The target is DSBA oxidoreductase from Streptomyces.

Target sequence: MSDPSPVRAADTAVLDVWCELQCPDCRSALDDLRALRARYGDRLEVRLRHFPLEKHKHAFAAAQAAEEALEQGRGWAYVEAVLERVEELDRRGEAFLVEVARELGLDAEEFDTALIDGRHILIVDADQAEGKAIGVTGTPTYVVGGERLDGGKSQEGLRERIEEILDRLPRAGQRD

Starting nanobody, numbered sequentially along the chain: EVQLVESGGGLVQAGGSLRLSCVASGIIIEETLMAWYRQPPGNERDWVATIFREYTRYADSVKGRFTVSRDNAKNTLYLQMNSLEPEDTATYYCWDRPNRIWGQGTLVTVSS

All structures and binding changes here are computational predictions, not experimental observations.

The first mutant is I101M, in the binder's CDR3, where the isoleucine only grazes target P6 and V7. It ranks better than the starting design and becomes the parent. The methionine has no lasting contact, so its own interactions don't explain the gain. Elsewhere, target E71 loses a hydrogen bond with binder Y37 and gains a salt bridge with binder R100, which may be a favorable trade.

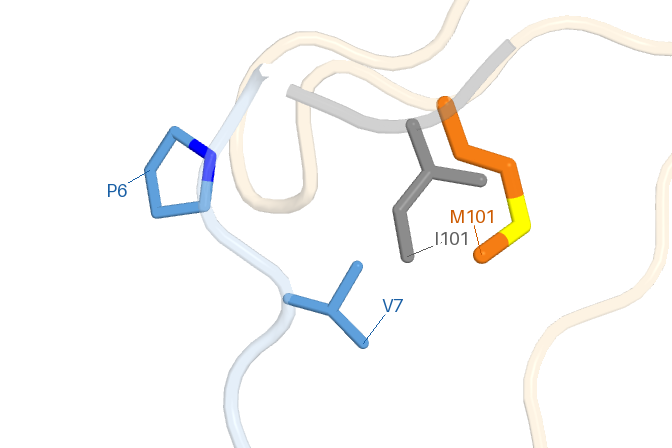
I101M near target P6 and V7, with the old side chain gray, the new one orange and target residues blue. Only one of the repeated predictions is pictured each time, with dashes for its possible hydrogen bonds; the text goes by what most predictions agree on, which may be fewer bonds.

Next come F52I, R97S and R100K together. In CDR2, F52 rests on target L122 and A126. In CDR3, R97 forms salt bridges with target E67 and D127, and R100 with E67 and E71. Predicted affinity is much lower, and the parent stays. The mutant has no reliable placement on the target, and any of the replacements could be responsible.

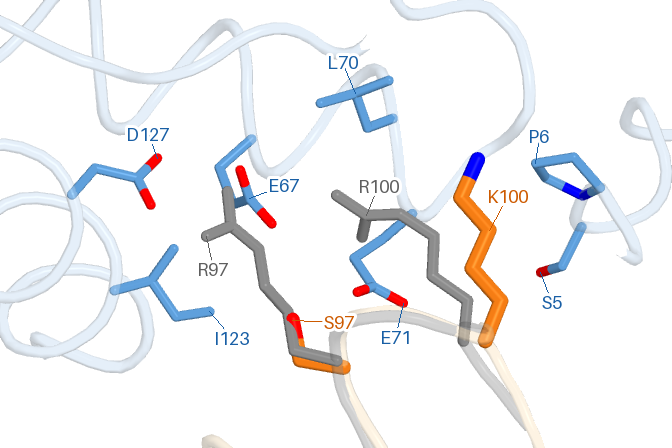
R97S and R100K laid onto the parent's pose, near target E67, E71 and D127.

I51L changes a CDR2 residue that only brushes target L122. The mutant ranks far worse, with no dependable binding geometry. So marginal a contact doesn't explain the loss, though leucine's different branching might disturb the loop that presents binder F52.

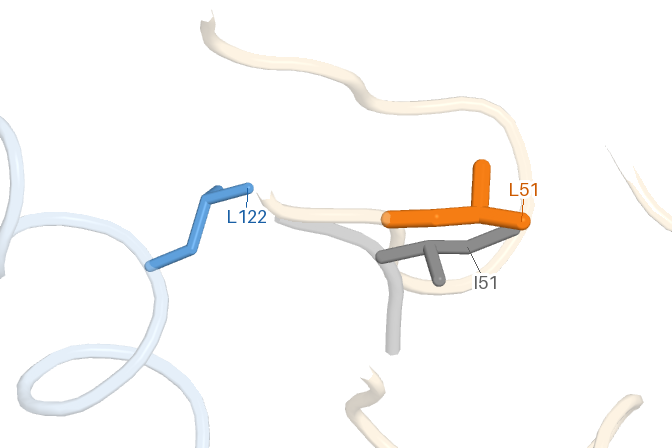
I51L beside target L122.

Y55V, T56K and R100H alter both CDR2 and CDR3. Y55 lies against target L122, T56 skims it, and R100 pairs with target E67 and E71. The modelled interaction gets much weaker, and the pose is uncertain. Histidine is short and mostly neutral, so it probably cannot keep those salt bridges, although its effect isn't isolated.

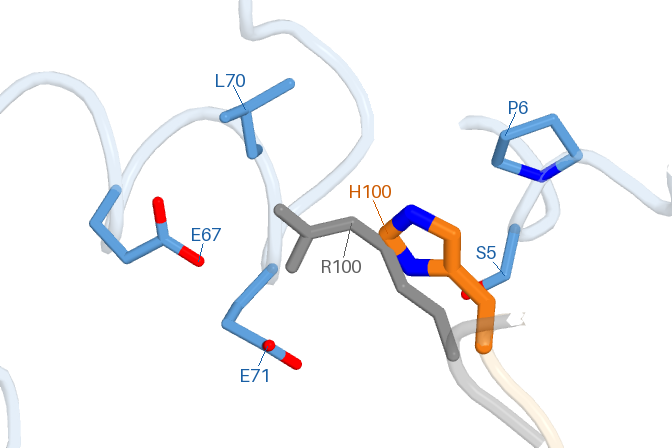
R100H on the parent's pose, with target E67, L70 and E71.

R97V, on its own, replaces the arginine that bridges to target E67 and D127, leans on I123 and sits near the similarly charged R49. This is expected to reduce affinity sharply. No convincing complex emerges. Valine offers hydrophobic surface but no charge, so the salt bridges seem to outweigh any repulsion from target R49.

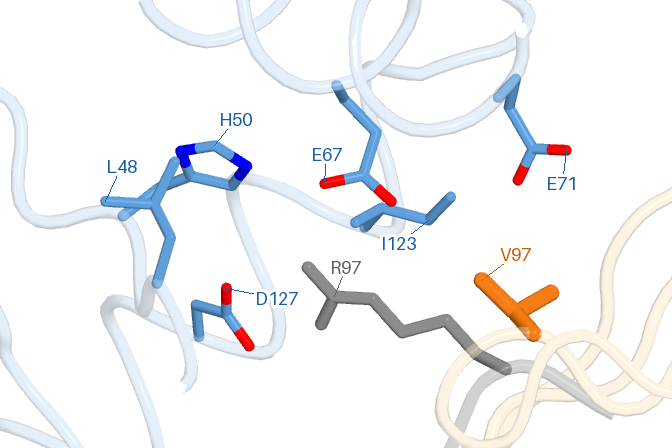
R97V on the parent's pose, among target E67, I123 and D127.

Another mutant combines I51G, R97L and R100Y, changing the isoleucine at the edge of target L122 and both arginines that face target E67. It scores far below the parent and cannot be placed with confidence. Lost charge pairing is a likely cause, and glycine may also loosen CDR2.

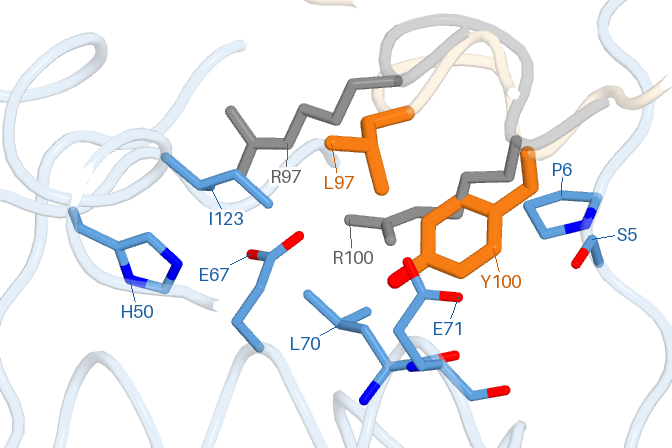
R97L and R100Y on the parent's pose, near target E67, L70, E71 and I123.

F52L, Y55N and R100K replace the aromatic rings on target L122 and the arginine paired with target E67 and E71. Predicted affinity is far lower, and the new contacts are unresolved. Lysine keeps the charge, so the cause may be lost aromatic packing, the absence of arginine's longer reach, or both.

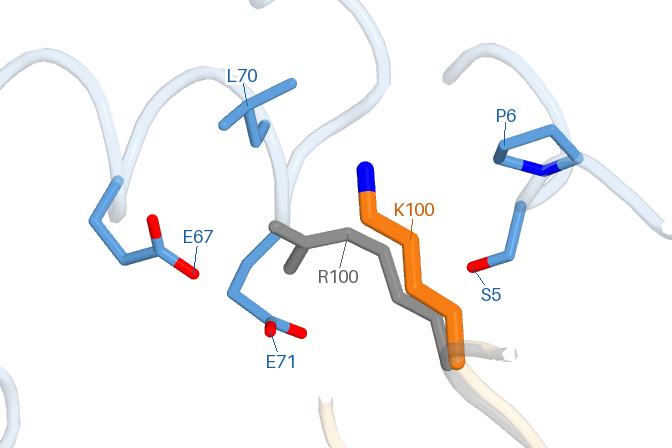
R100K on the parent's pose, beside target E67, L70 and E71.

L33Y, R57V and R100W span all three CDRs. L33 sits against target L122 and I123, R57 against I121 and L122, and R100 against L70, beside its glutamate partners. The mutant ranks far worse. In a shifted pose, Y33 keeps the leucine's contacts, V57 reaches only L122, and W100 retains L70 without the salt bridges. Binder W47 and W95 also leave target G118 and I123, respectively, suggesting a poorer fit across the site.

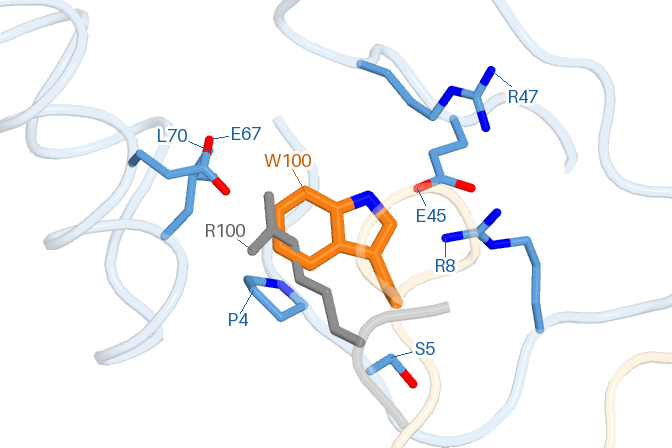
R100W with target R8, E45, R47, E67 and L70.

L33K puts a lysine in CDR1 where leucine meets target L122 and I123. The modelled interaction becomes much weaker, leaving no trustworthy pose. A charge pressed against these hydrophobic side chains would probably shed water without finding a partner to compensate.

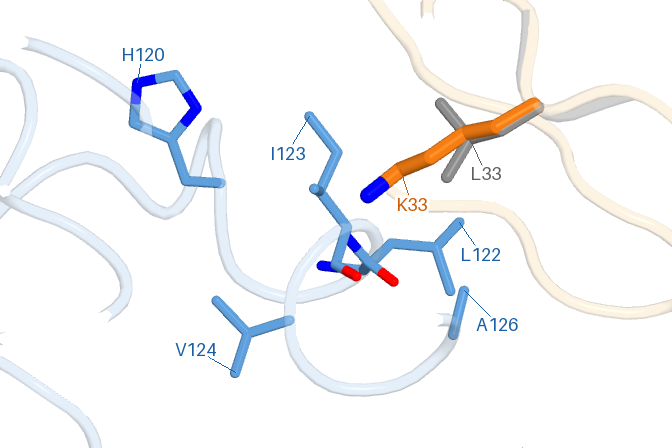
L33K on the parent's pose, facing target L122 and I123.

Y55N, R57V and R100Q change two neighbors of target L122 and the arginine bridging to target E67 and E71. This mutant scores far below the parent. N55 and V57 still touch L122, but the binder moves: Q100 merely grazes target E45 and R47, and binder W47 leaves target D117 and G118. New contacts, including a backbone hydrogen bond between binder P98 and target R47, apparently don't make up the difference.

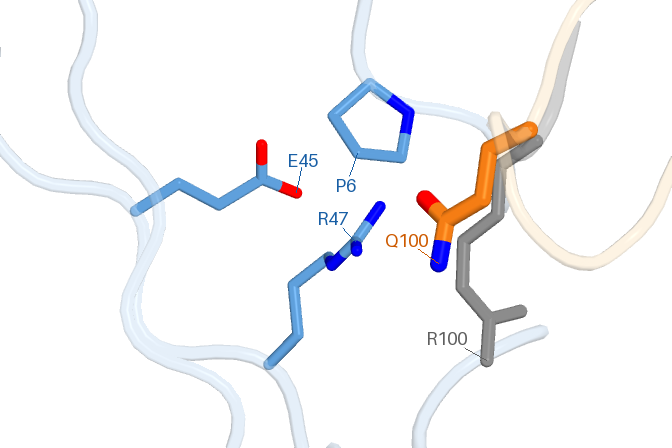
R100Q near target P6, E45 and R47, with the parent laid onto the new pose.

L33M, T56S and R57L all border target L122, with L33 also touching target I123 and R57 touching I121. Together they are expected to reduce affinity greatly. The docking is too uncertain to show why, though keeping position 33 hydrophobic is evidently not enough in this combination.

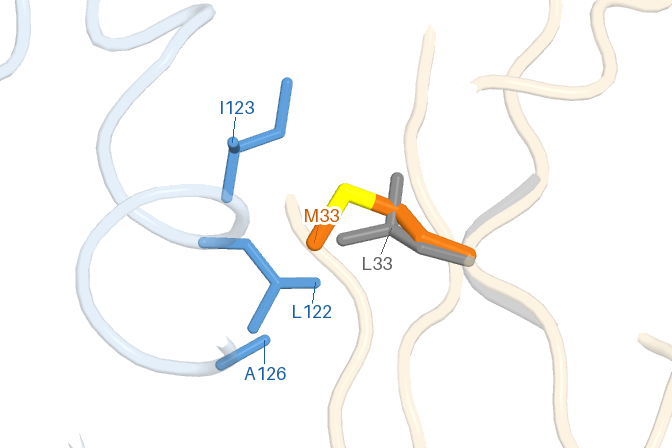
L33M on the parent's pose, with target L122, I123 and A126.

F52L now appears alone, replacing the ring that covers target L122 and A126. It ranks far worse and has no well-defined binding mode. Leucine is still hydrophobic, so the size or flat face of the ring probably matters.

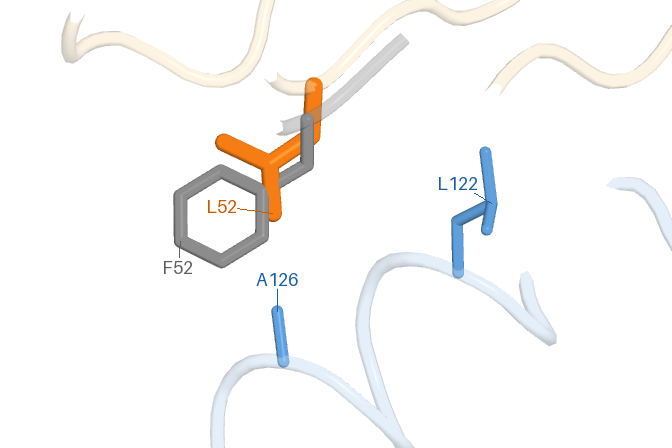
F52L next to target L122 and A126.

R100L changes only the arginine that pairs with target E67 and E71 and lies along L70. Predicted affinity is much lower. No reliable structure results, but leucine could at best preserve the hydrophobic contact, which points to a need for the salt bridges.

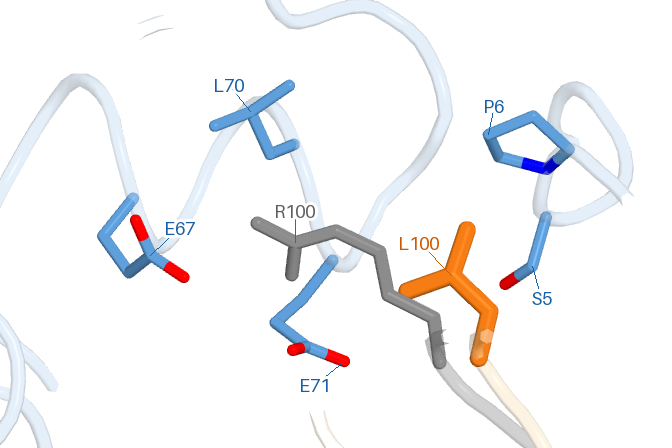
R100L on the parent's pose, near target E67, L70 and E71.

R100Y, also alone, offers the same target residues an aromatic ring with a hydroxyl. It scores far below the parent, with its placement unsettled. Tyrosine can donate a hydrogen bond, but that seems a poor substitute for a positive charge beside the glutamates.

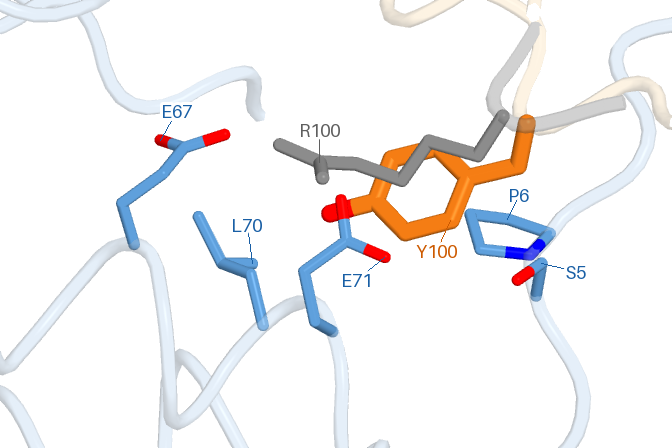
R100Y on the parent's pose, facing target E67, L70 and E71.

I51A, F52W and N99L come next. F52 rests on target L122 and A126, while I51 and N99 make only glancing contact with target L122 and R8, respectively. The modelled interaction gets much stronger, and all three replacements join I101M in the new parent. W52 keeps the phenylalanine's contacts, extends to target A129 and hydrogen-bonds to E130. A51 still skims L122, and L99 has no persistent contact. Tryptophan's larger ring and NH donor plausibly suit this helix, where small alanines lie beside a glutamate, but no mutant separates its contribution from the other two.

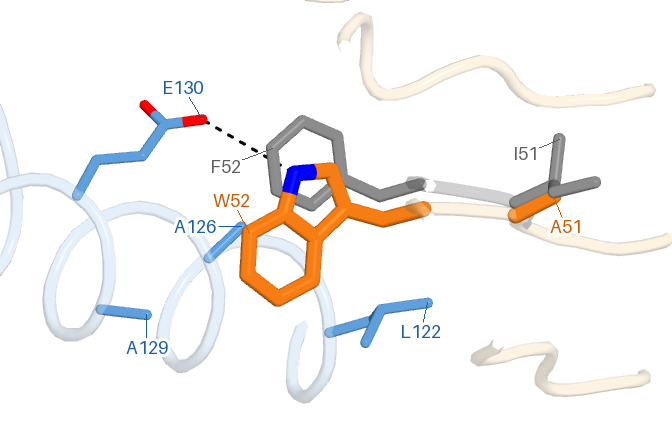
F52W and I51A with target L122, A126, A129 and E130.

On this parent, T50R, W52D and Y55N change CDR2 residues that all contact target L122, with W52 also reaching A126, A129 and E130. The mutant ranks far worse and yields no credible pose. Charged and polar groups probably suit the leucine badly, and D52 could repel target E130.

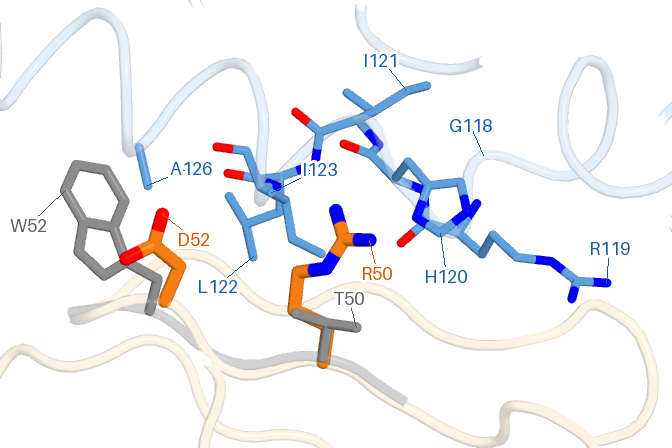
T50R and W52D on the parent's pose, near target R119, L122 and A126.

R97S, by itself, replaces the arginine paired with target E67 and D127 and resting on I123. Predicted affinity is far lower, and the binding geometry is unclear. With polar serine faring poorly as valine did, the likely requirement is length together with positive charge.

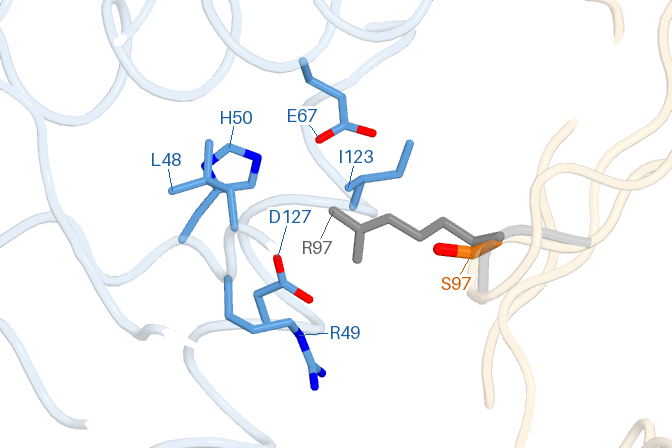
R97S on the parent's pose, among target R49, E67, I123 and D127.

R100M replaces an arginine that, in this parent, bridges to target E67 and touches L70. It is expected to reduce affinity substantially, and no dependable complex is obtained. Methionine is long and flexible but neutral, which again suggests that the charged tip matters.

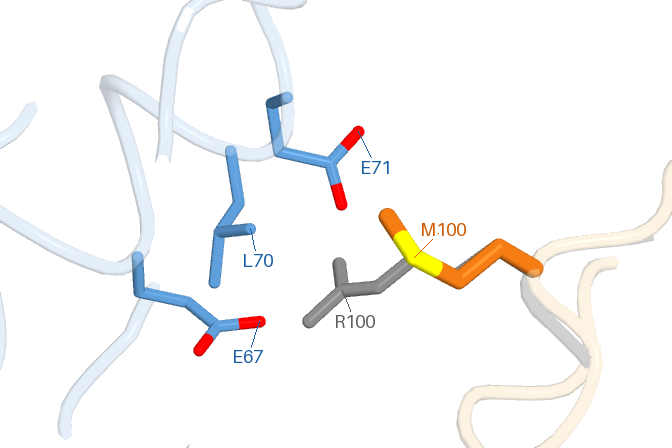
R100M on the parent's pose, beside target E67, L70 and E71.

The best design overall carries I51A, F52W, N99L and I101M. It ranks far better than the start, and its interface is predicted with confidence.

Final sequence: EVQLVESGGGLVQAGGSLRLSCVASGIIIEETLMAWYRQPPGNERDWVATAWREYTRYADSVKGRFTVSRDNAKNTLYLQMNSLEPEDTATYYCWDRPLRMWGQGTLVTVSS

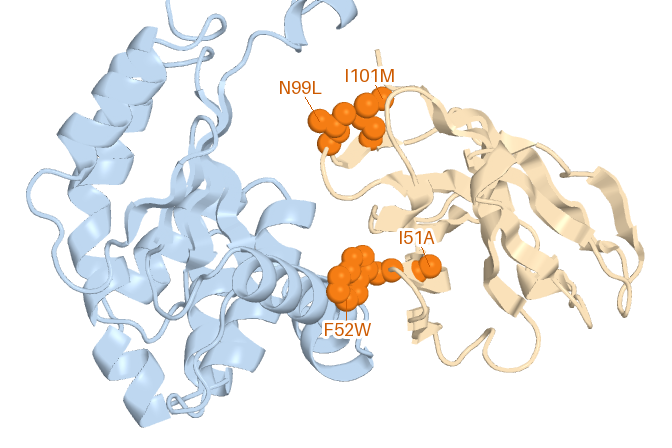
The whole final complex, with the target pale blue, the binder pale orange and side chains that differ from the start as orange spheres.

The predictions favor a binder that covers the helical patch around target L122 and I123 and brings positive charge to the nearby acids. Binder L33, T50, W52, Y55 and W95 provide the cover, while W47 and R57 meet its edge at target G118, R119 and I121. Position 52 appears to need a large aromatic ring, with tryptophan in the best combination, and position 33 prefers leucine to lysine. The case for Y55 and R57 is less direct, since they change only alongside other residues.

For the charge, the predictions favor arginine at binder position 97, facing target E67 and D127, and at 100, facing E67. They argue against neutral residues at either position, a smaller side chain at 52, and added charge against target L122. Binder positions 51, 99 and 101 make little contact and allow some change, but choose carefully at 51: alanine is part of the best design, whereas leucine sharply lowers predicted affinity.